# Substitutions in a nanobody against S100-A13

The target is protein S100-A13, with the sequence: MAAAAEPLTELEVAIETVVTTFFTFAGQEGRKGSLSINEFKELATQQLPHLLKDVGSLDEKMRSLDVNQDSELKFNEYWRLIGELAKEIRKEKALEIRKK

The starting nanobody, numbered sequentially along its chain, is: QVQLQESGGGLVQAGGSLRLSCAASEHKVVINAAGWFRQAPGKEREFVAAIRVLRDSTYYADSVKGRFTISRDNAKRTQYLQMSSLKPEDTAVYYCAAALRGYYLDDEADYDYWGQGTQVTVSS

Computed backbone of the complex, before any changes:
């Protein structure tokens, strides 16, 4: 009898989804393993429409994330965006807690 | 709209081999796992094989372990089922499936998108 696969936890699946999202959009143009400006825009529009709705320019947002200014986002730069969004969500929660 | 389409089914003699393919539409859908299920006449649909998109983790039903191999070309968004040493008991409609999350890979309830199915018939 073969052992059944152990299921992933909710948090593990969430982390996996963040990673699979990057690789789903990256590498169709330009370099494999990074997001071009067009791929970043597709990802932001399709996958983060509500969390990035208040960003005025995706071009400007990409430039702020693109540390080496090579017009592509590597995974670490994409992960920084994820962290910024998480911090923004936490900031909204902290303000809600302090409301009388 | 996401659509999955199987191909490669057909008639094969017992002991033979067949390779099924499943391609997604050009819509970019983020999935964590891909799988194959099958349904023989008069039976419930059953798990055959699954693979996680990011890892080499593959899972097989006991009845096909050692004879079937699942693989995936992530760049083409295509999964494959290589079937070898086929038996008449493998006769079924084979369905490809994709899971957004993939908690329980052998549970059809975990799969969000399904193909139309392709017939595989193994003759004696």
């Amino acid at each position: 009898m073969a052992a059944a696969a152990e299921p992933l936890t909710e948090l593990e699946v969430a982390i996996e989804t963040v990673v699979t999202t990057f690789f789903t959009f990256a590498g169709q143009e330009g370099r494999k393993g990074s997001l071009s400006i067009n791929e970043f825009k597709e990802l932001a529009t399709q996958q983060l429409p509500h969390l990035l709705k208040d960003v005025g320019s995706l071009d400007e947002k990409m430039r702020s994330l693109d540390v080496n200014q090579d017009s592509e986002l590597k995974f670490n730069e994409y992960w920084r965006l994820i962290g910024e969004l998480a911090k923004e969500i936490r900031k909204e929660k902290a303000l809600e807690i302090r409301k009388k | 709209q996401v659509q999955l389409q199987e191909s490669g089914g057909g008639l094969v003699q017992a002991g033979g081999s067949l390779r099924l393919s499943c391609a997604a539409s050009e819509h970019k859908v983020v999935i964590n796992a891909a799988g194959w299920f099958r349904q023989a006449p008069g039976k419930e649909r059953e798990f055959v094989a699954a693979i996680r998109v990011l890892r080499d983790s593959t899972y097989y039903a006991d009845s096909v372990k050692g004879r079937f191999t699942i693989s995936r070309d992530n760049a083409k968004r295509t999964q494959y089922l290589q079937m070898s040493s086929l038996k008449p008991e493998d006769t079924a409609v084979y369905y490809c499936a994709a899971a957004l999350r993939g908690y329980y890979l052998d549970d059809e309830a975990d799969y969000d998108y399904w193909g139309q199915g392709t017939q595989v018939t193994v003759s004696s």

All structures and changes in binding described here are computed predictions, not measurements.

1. The first design applies R101L to the starting nanobody, which serves as the template until a better design replaces it. Arg101, in CDR3, rests against Val13 on a target helix. Predicted binding is essentially unchanged, and the template stays. Leucine keeps the Val13 contact, which suggests that arginine's hydrocarbon stem, more than its charge, is what serves here.

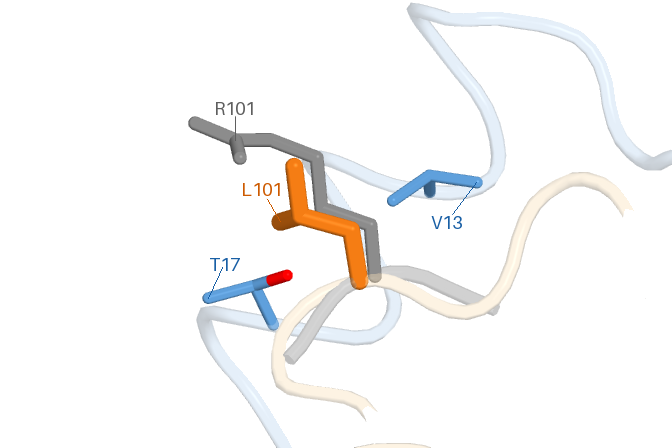
R101L beside target Val13 and Thr17, with the old side chain in gray, the new one in orange and target residues in blue. Throughout, dashed lines are the polar contacts of just the one model drawn; only those that persist from model to model count as bonds in the text.

2. Next comes V30L+N32D+R52N. In CDR1, Val30 lies against target Thr20, Thr21 and Thr24, while Asn32 touches Glu16 and hydrogen-bonds to Thr17 and Thr20. Arg52, in CDR2, contacts target Leu8 and forms a salt bridge with Glu16. Predicted affinity decreases sharply, with no reliable placement of the nanobody, and the design is dropped. Removing a positive charge and adding a negative one near Glu16 is a plausible cause, though the three effects cannot be separated.

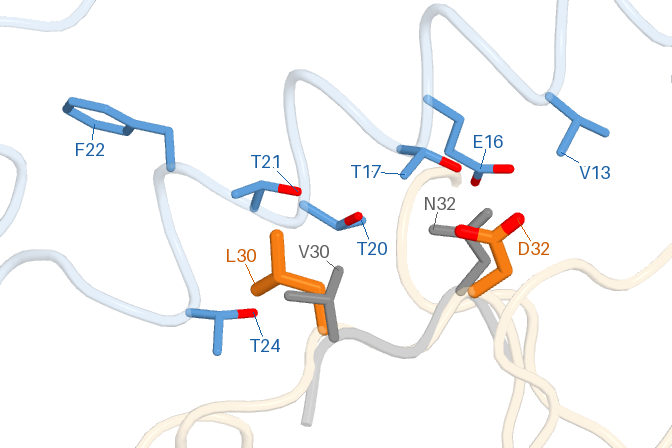
V30L and N32D, superimposed on the template's pose, near target Glu16, Thr17, Thr20, Thr21 and Thr24.

3. R55G removes a CDR2 side chain that also forms a salt bridge with target Glu16. Predicted binding stays about level, so the template is retained. Glycine makes no lasting contact with the target. The lost bridge appears dispensable, perhaps because the nanobody's Arg52 already pairs with the same glutamate.

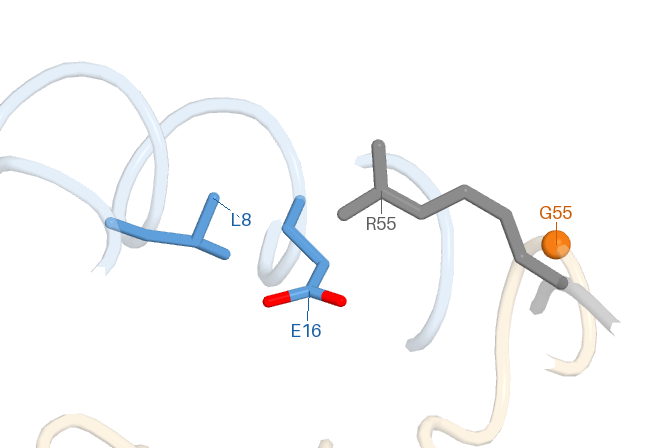
R55G with target Leu8 and Glu16.

4. K28Q+R52K+L54F spans two loops. Lys28, in CDR1, contacts target Phe25, hydrogen-bonds to Gln28 and pairs with Glu42. In CDR2, Arg52 meets target Leu8 and Glu16, and Leu54 sits against Val19 and Thr20. The result is a large decrease in predicted affinity and an uncertain binding mode, and nothing is kept. Glutamine cannot form a salt bridge, lysine lacks arginine's broad hydrogen-bonding head, and phenylalanine may crowd the helix. Any of these could contribute.

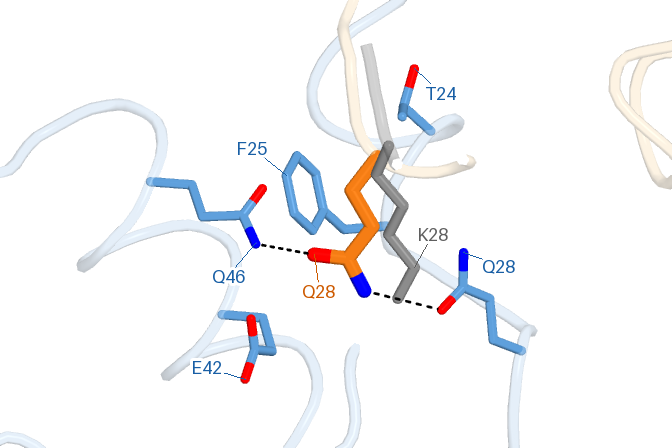
K28Q near target Phe25, Gln28 and Glu42.

5. D106I changes a CDR3 aspartate that has no persistent contact with the target. Predicted binding is improved, and this design becomes the template. Ile106 grazes target Ala3 and Ala5, and the nanobody's Tyr103 gains a backbone-to-backbone hydrogen bond with target Leu8. A nonpolar side chain probably suits the alanine-rich N-terminus better than a carboxylate does, and may help the loop settle against it.

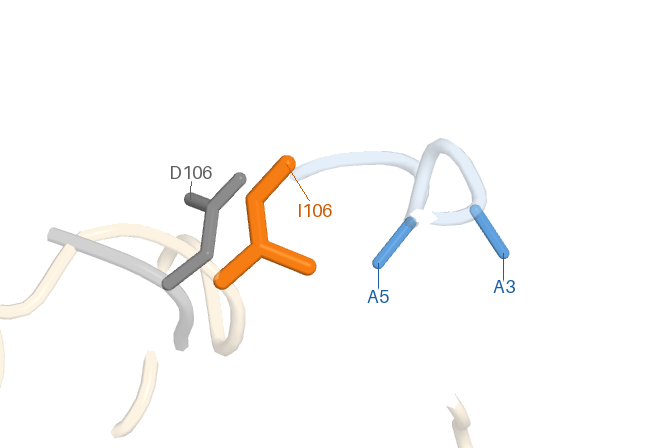
D106I beside target Ala3 and Ala5.

6. K28M+L54R+Y104H alters one residue in each CDR. Lys28 engages target Phe25, Gln28 and Glu42, Leu54 covers Val19 and Thr20, and Tyr104 lies on Ala5 and Pro7. Predicted binding is reduced, and the template stands. Met28 retains only target Phe25, Arg54 trades Val19 for Phe23 while keeping Thr20, and His104 holds Pro7 but loses Ala5. The nanobody's Arg55 picks up a salt bridge to Glu16, but the lost charge pair at position 28 and the lost nonpolar contacts likely outweigh it.

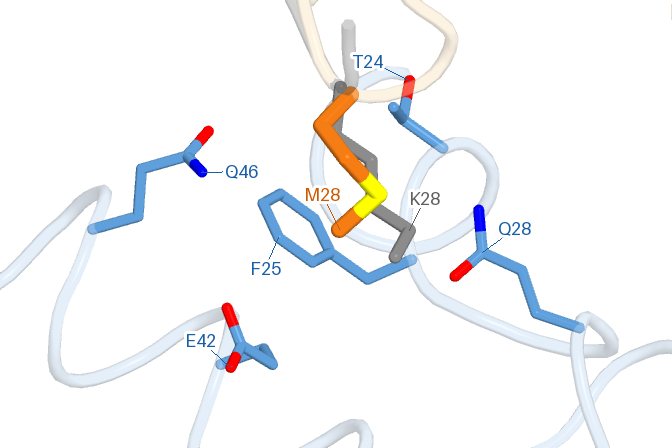
K28M near target Phe25, Gln28 and Glu42.

7. N32S+R101T shortens two side chains. Asn32 touches target Glu16 and hydrogen-bonds to Thr17 and Thr20, while Arg101 leans on Val13. Predicted affinity falls steeply, no convincing complex emerges, and the pair is discarded. Serine may be too short to reach both threonines. Although leucine is tolerated at position 101, the smaller threonine may cover Val13 poorly, so either substitution could be responsible.

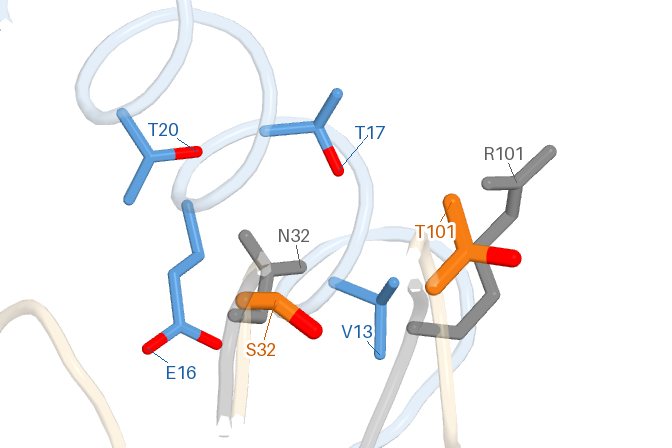
N32S and R101T with target Val13, Glu16, Thr17 and Thr20.

8. R52L+G102L introduces two leucines. Arg52 contacts target Leu8 and pairs with Glu16, and Gly102, in CDR3, only brushes Leu8. Predicted binding is greatly reduced, with the nanobody's position left unresolved, so the template continues. Leucine cannot replace the salt bridge, and a bulky residue in place of glycine may distort CDR3.

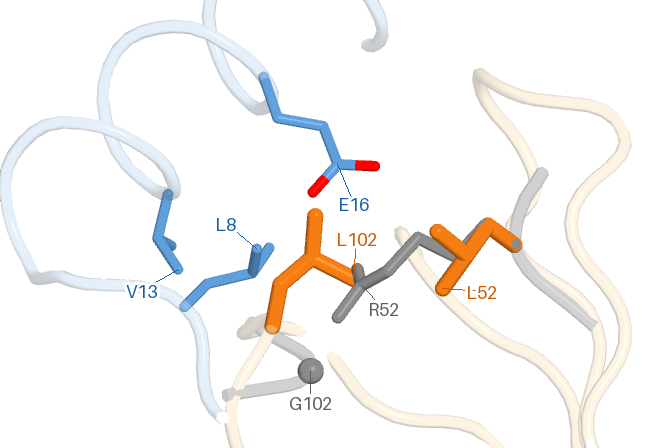
R52L and G102L, superimposed on the template's pose, with target Leu8, Val13 and Glu16.

9. D110N neutralizes a CDR3 residue that makes no regular contact with the target. Predicted affinity decreases, and aspartate is kept. Asn110 also stays clear of the target, while the nanobody's Asn32 gains a contact with Thr20. These contacts do not explain the decrease, though the aspartate might help shape its own loop.

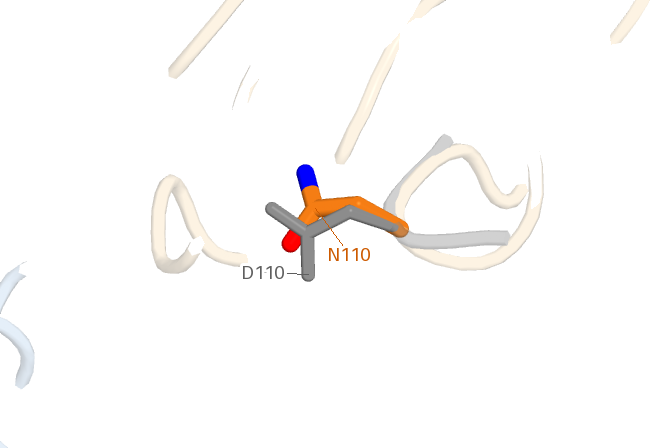
D110N, with no target residue close enough to draw.

10. L105E places a negative charge in CDR3, where Leu105 has no stable target contact. Predicted binding is about the same, and the template does not change. Glu105 likewise finds no partner, although the nanobody's Arg55 gains a salt bridge with target Glu16. The position is probably exposed enough to accept either side chain.

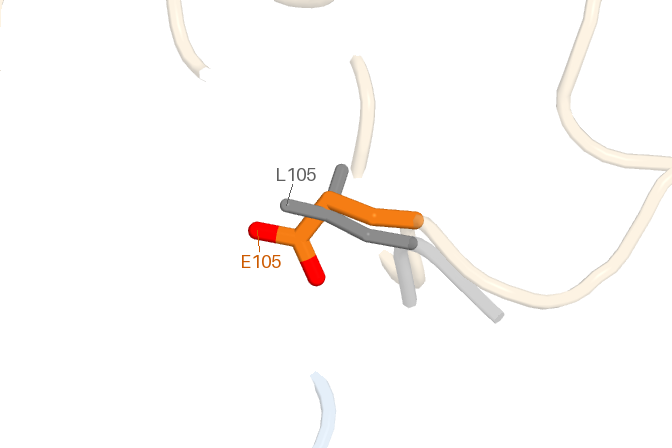
L105E, with no target residue in drawing range.

11. Y59L replaces a CDR2 tyrosine that rests on target Ala5. There is no appreciable change in predicted affinity, so tyrosine remains. Leucine makes the same contact, suggesting that this spot needs neither the aromatic ring nor its hydroxyl.

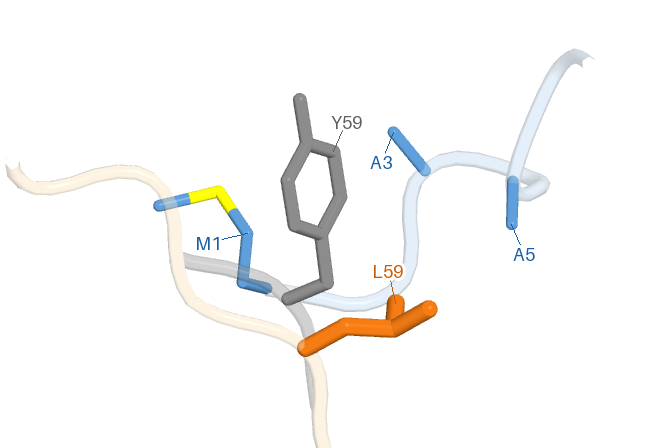
Y59L with target Met1, Ala3 and Ala5.

12. R52K+Y103N+Y104S combines one CDR2 substitution with two in CDR3. Arg52 meets target Leu8 and Glu16. Tyr103 lies against Glu10 and Val13, hydrogen-bonds to Glu10 and makes the backbone bond to Leu8, while Tyr104 covers Ala5 and Pro7. Predicted binding is severely reduced, no dependable pose is found, and the design is set aside. Small polar residues probably cannot replace the surface of two rings. Arg52 may matter too, since every design replacing it so far has fared very poorly, though always with other substitutions present.

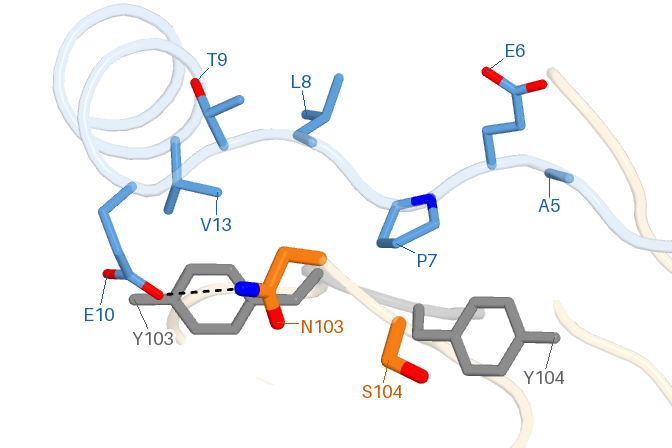
Y103N and Y104S along target residues Ala5 to Glu10 and Val13.

13. In L54V+Y103R, the outgoing Leu54 contacts target Val19 and Thr20, and Tyr103 engages Leu8, Glu10 and Val13. Predicted affinity increases, and both substitutions enter the template. Val54 preserves both of leucine's contacts. Arg103 still lies against Glu10 and Val13, hydrogen-bonds to the Leu8 backbone and adds a salt bridge with Glu10, as does the nanobody's Arg101. A long, positive side chain seems well matched to neighboring nonpolar and acidic residues, but a contribution from Val54 cannot be excluded.

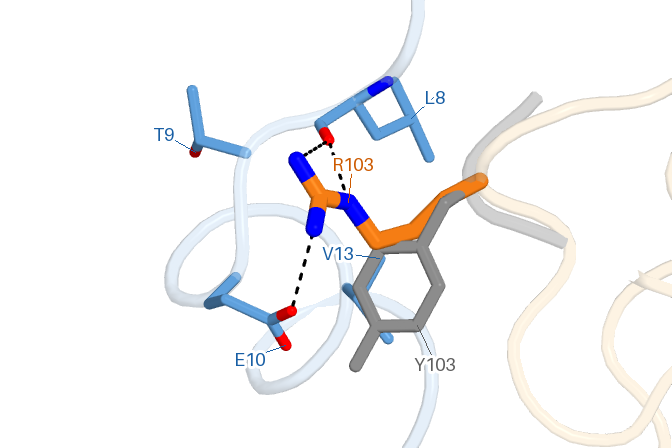
Y103R with target Leu8, Thr9, Glu10 and Val13.

14. D56G+L100K+L105E changes Asp56 in CDR2 and Leu100 and Leu105 in CDR3, none of which consistently touches the target. Predicted binding is improved, making this the new template. Gly56 and Lys100 remain out of contact, Glu105 skims target Ala5, and the nanobody's Tyr104 gains a contact with Glu6. These small shifts do not clearly explain the gain. L105E alone was neutral on an earlier template, so the benefit may come from the other two or from the combination, perhaps through loop shape or added positive charge near an acidic surface.

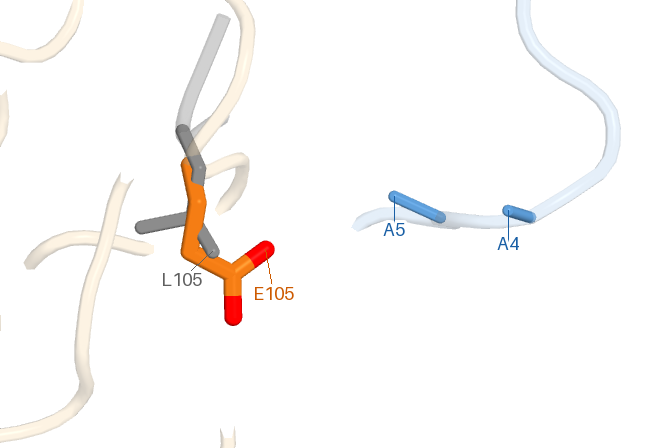
L105E beside target Ala4 and Ala5.

15. H27F+I31L+G102A acts on the margins of the interface. In CDR1, His27 has no firm contact and Ile31 lightly touches target Thr20, while Gly102 in CDR3 brushes Leu8. Predicted affinity decreases, and the template is preserved. The new residues make only glancing contacts: Phe27 with target Thr24 and Gln28, Leu31 with Thr20, and Ala102 with Leu8 and Val13. The nanobody's Arg103 gains packing on Leu8, but Lys28 loses its packing on Glu42, and Asn32 exchanges its hydrogen bonds to Thr17 and Thr20 for one to Glu16. A shift of CDR1 along the helix may account for the loss.

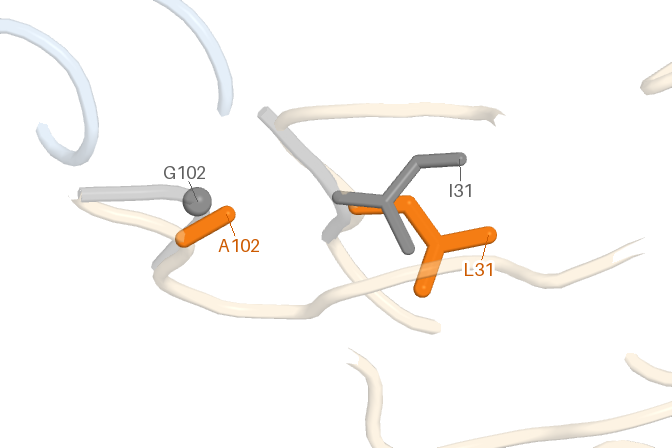
G102A and I31L, with no target residue near enough to show.

16. R55T+I106F replaces Arg55, which now only skirts target Leu8 and Glu16, and Ile106, which no longer holds a consistent contact. Predicted binding is reduced, and neither substitution is adopted. Thr55 is out of contact, and Phe106 settles on target Ala5 while the nanobody's Tyr104 loses Glu6. Since glycine was tolerated at position 55 earlier, the larger ring at 106 is a reasonable suspect, but this design does not isolate it.

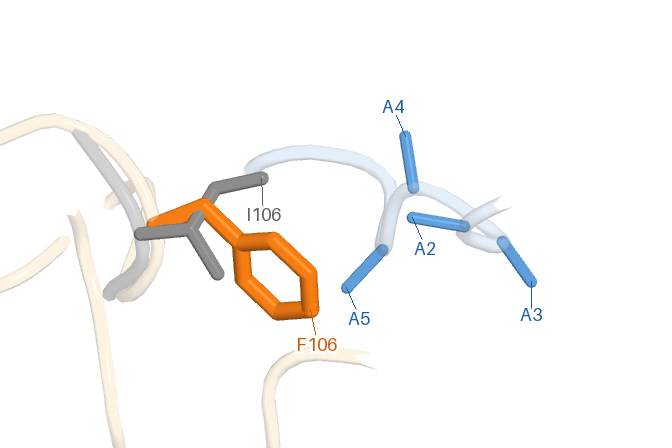
I106F alongside target Ala2 to Ala5.

The best design overall is design 14, carrying L54V+D56G+L100K+Y103R+L105E+D106I. Its interface is modelled with confidence, and its predicted binding is greatly improved over the start. Its sequence is: QVQLQESGGGLVQAGGSLRLSCAASEHKVVINAAGWFRQAPGKEREFVAAIRVVRGSTYYADSVKGRFTISRDNAKRTQYLQMSSLKPEDTAVYYCAAAKRGRYEIDEADYDYWGQGTQVTVSS

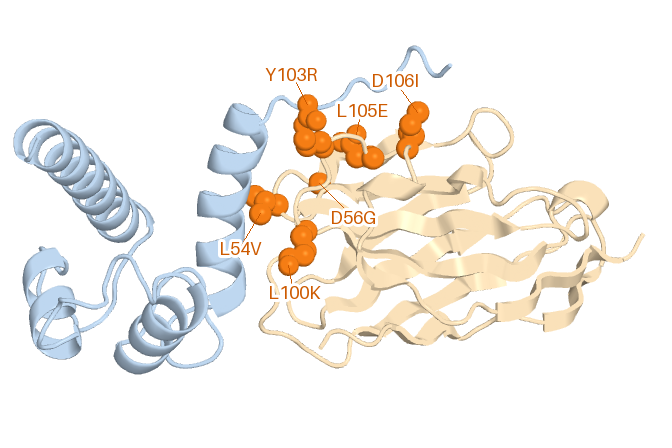
The final complex, with the target in pale blue, the nanobody in pale orange and side chains that differ from the start as orange spheres.

Against this target, the predictions favor positive side chains at three glutamates: the nanobody's Arg101 and Arg103 at Glu10, Arg52 at Glu16, and Lys28 at Glu42. Along the target helix, they favor compact nonpolar residues, with Val30 on Thr20, Thr21 and Thr24 and Val54 on Val19 and Thr20, together with Asn32 hydrogen-bonding to Thr17 and Thr20. At the target's N-terminal loop, they favor a backbone hydrogen bond from position 103 to Leu8, a broad ring such as Tyr104 across Ala5 to Pro7, and isoleucine over aspartate at 106. Positions 55, 59 and 105 each tolerate a substitution.

The predictions argue against neutralizing Asp110. They also discourage replacing Lys28, Asn32 or Arg52, shrinking residues 103 and 104, and adding bulk at 102 or 106, although these warnings all come from combined substitutions.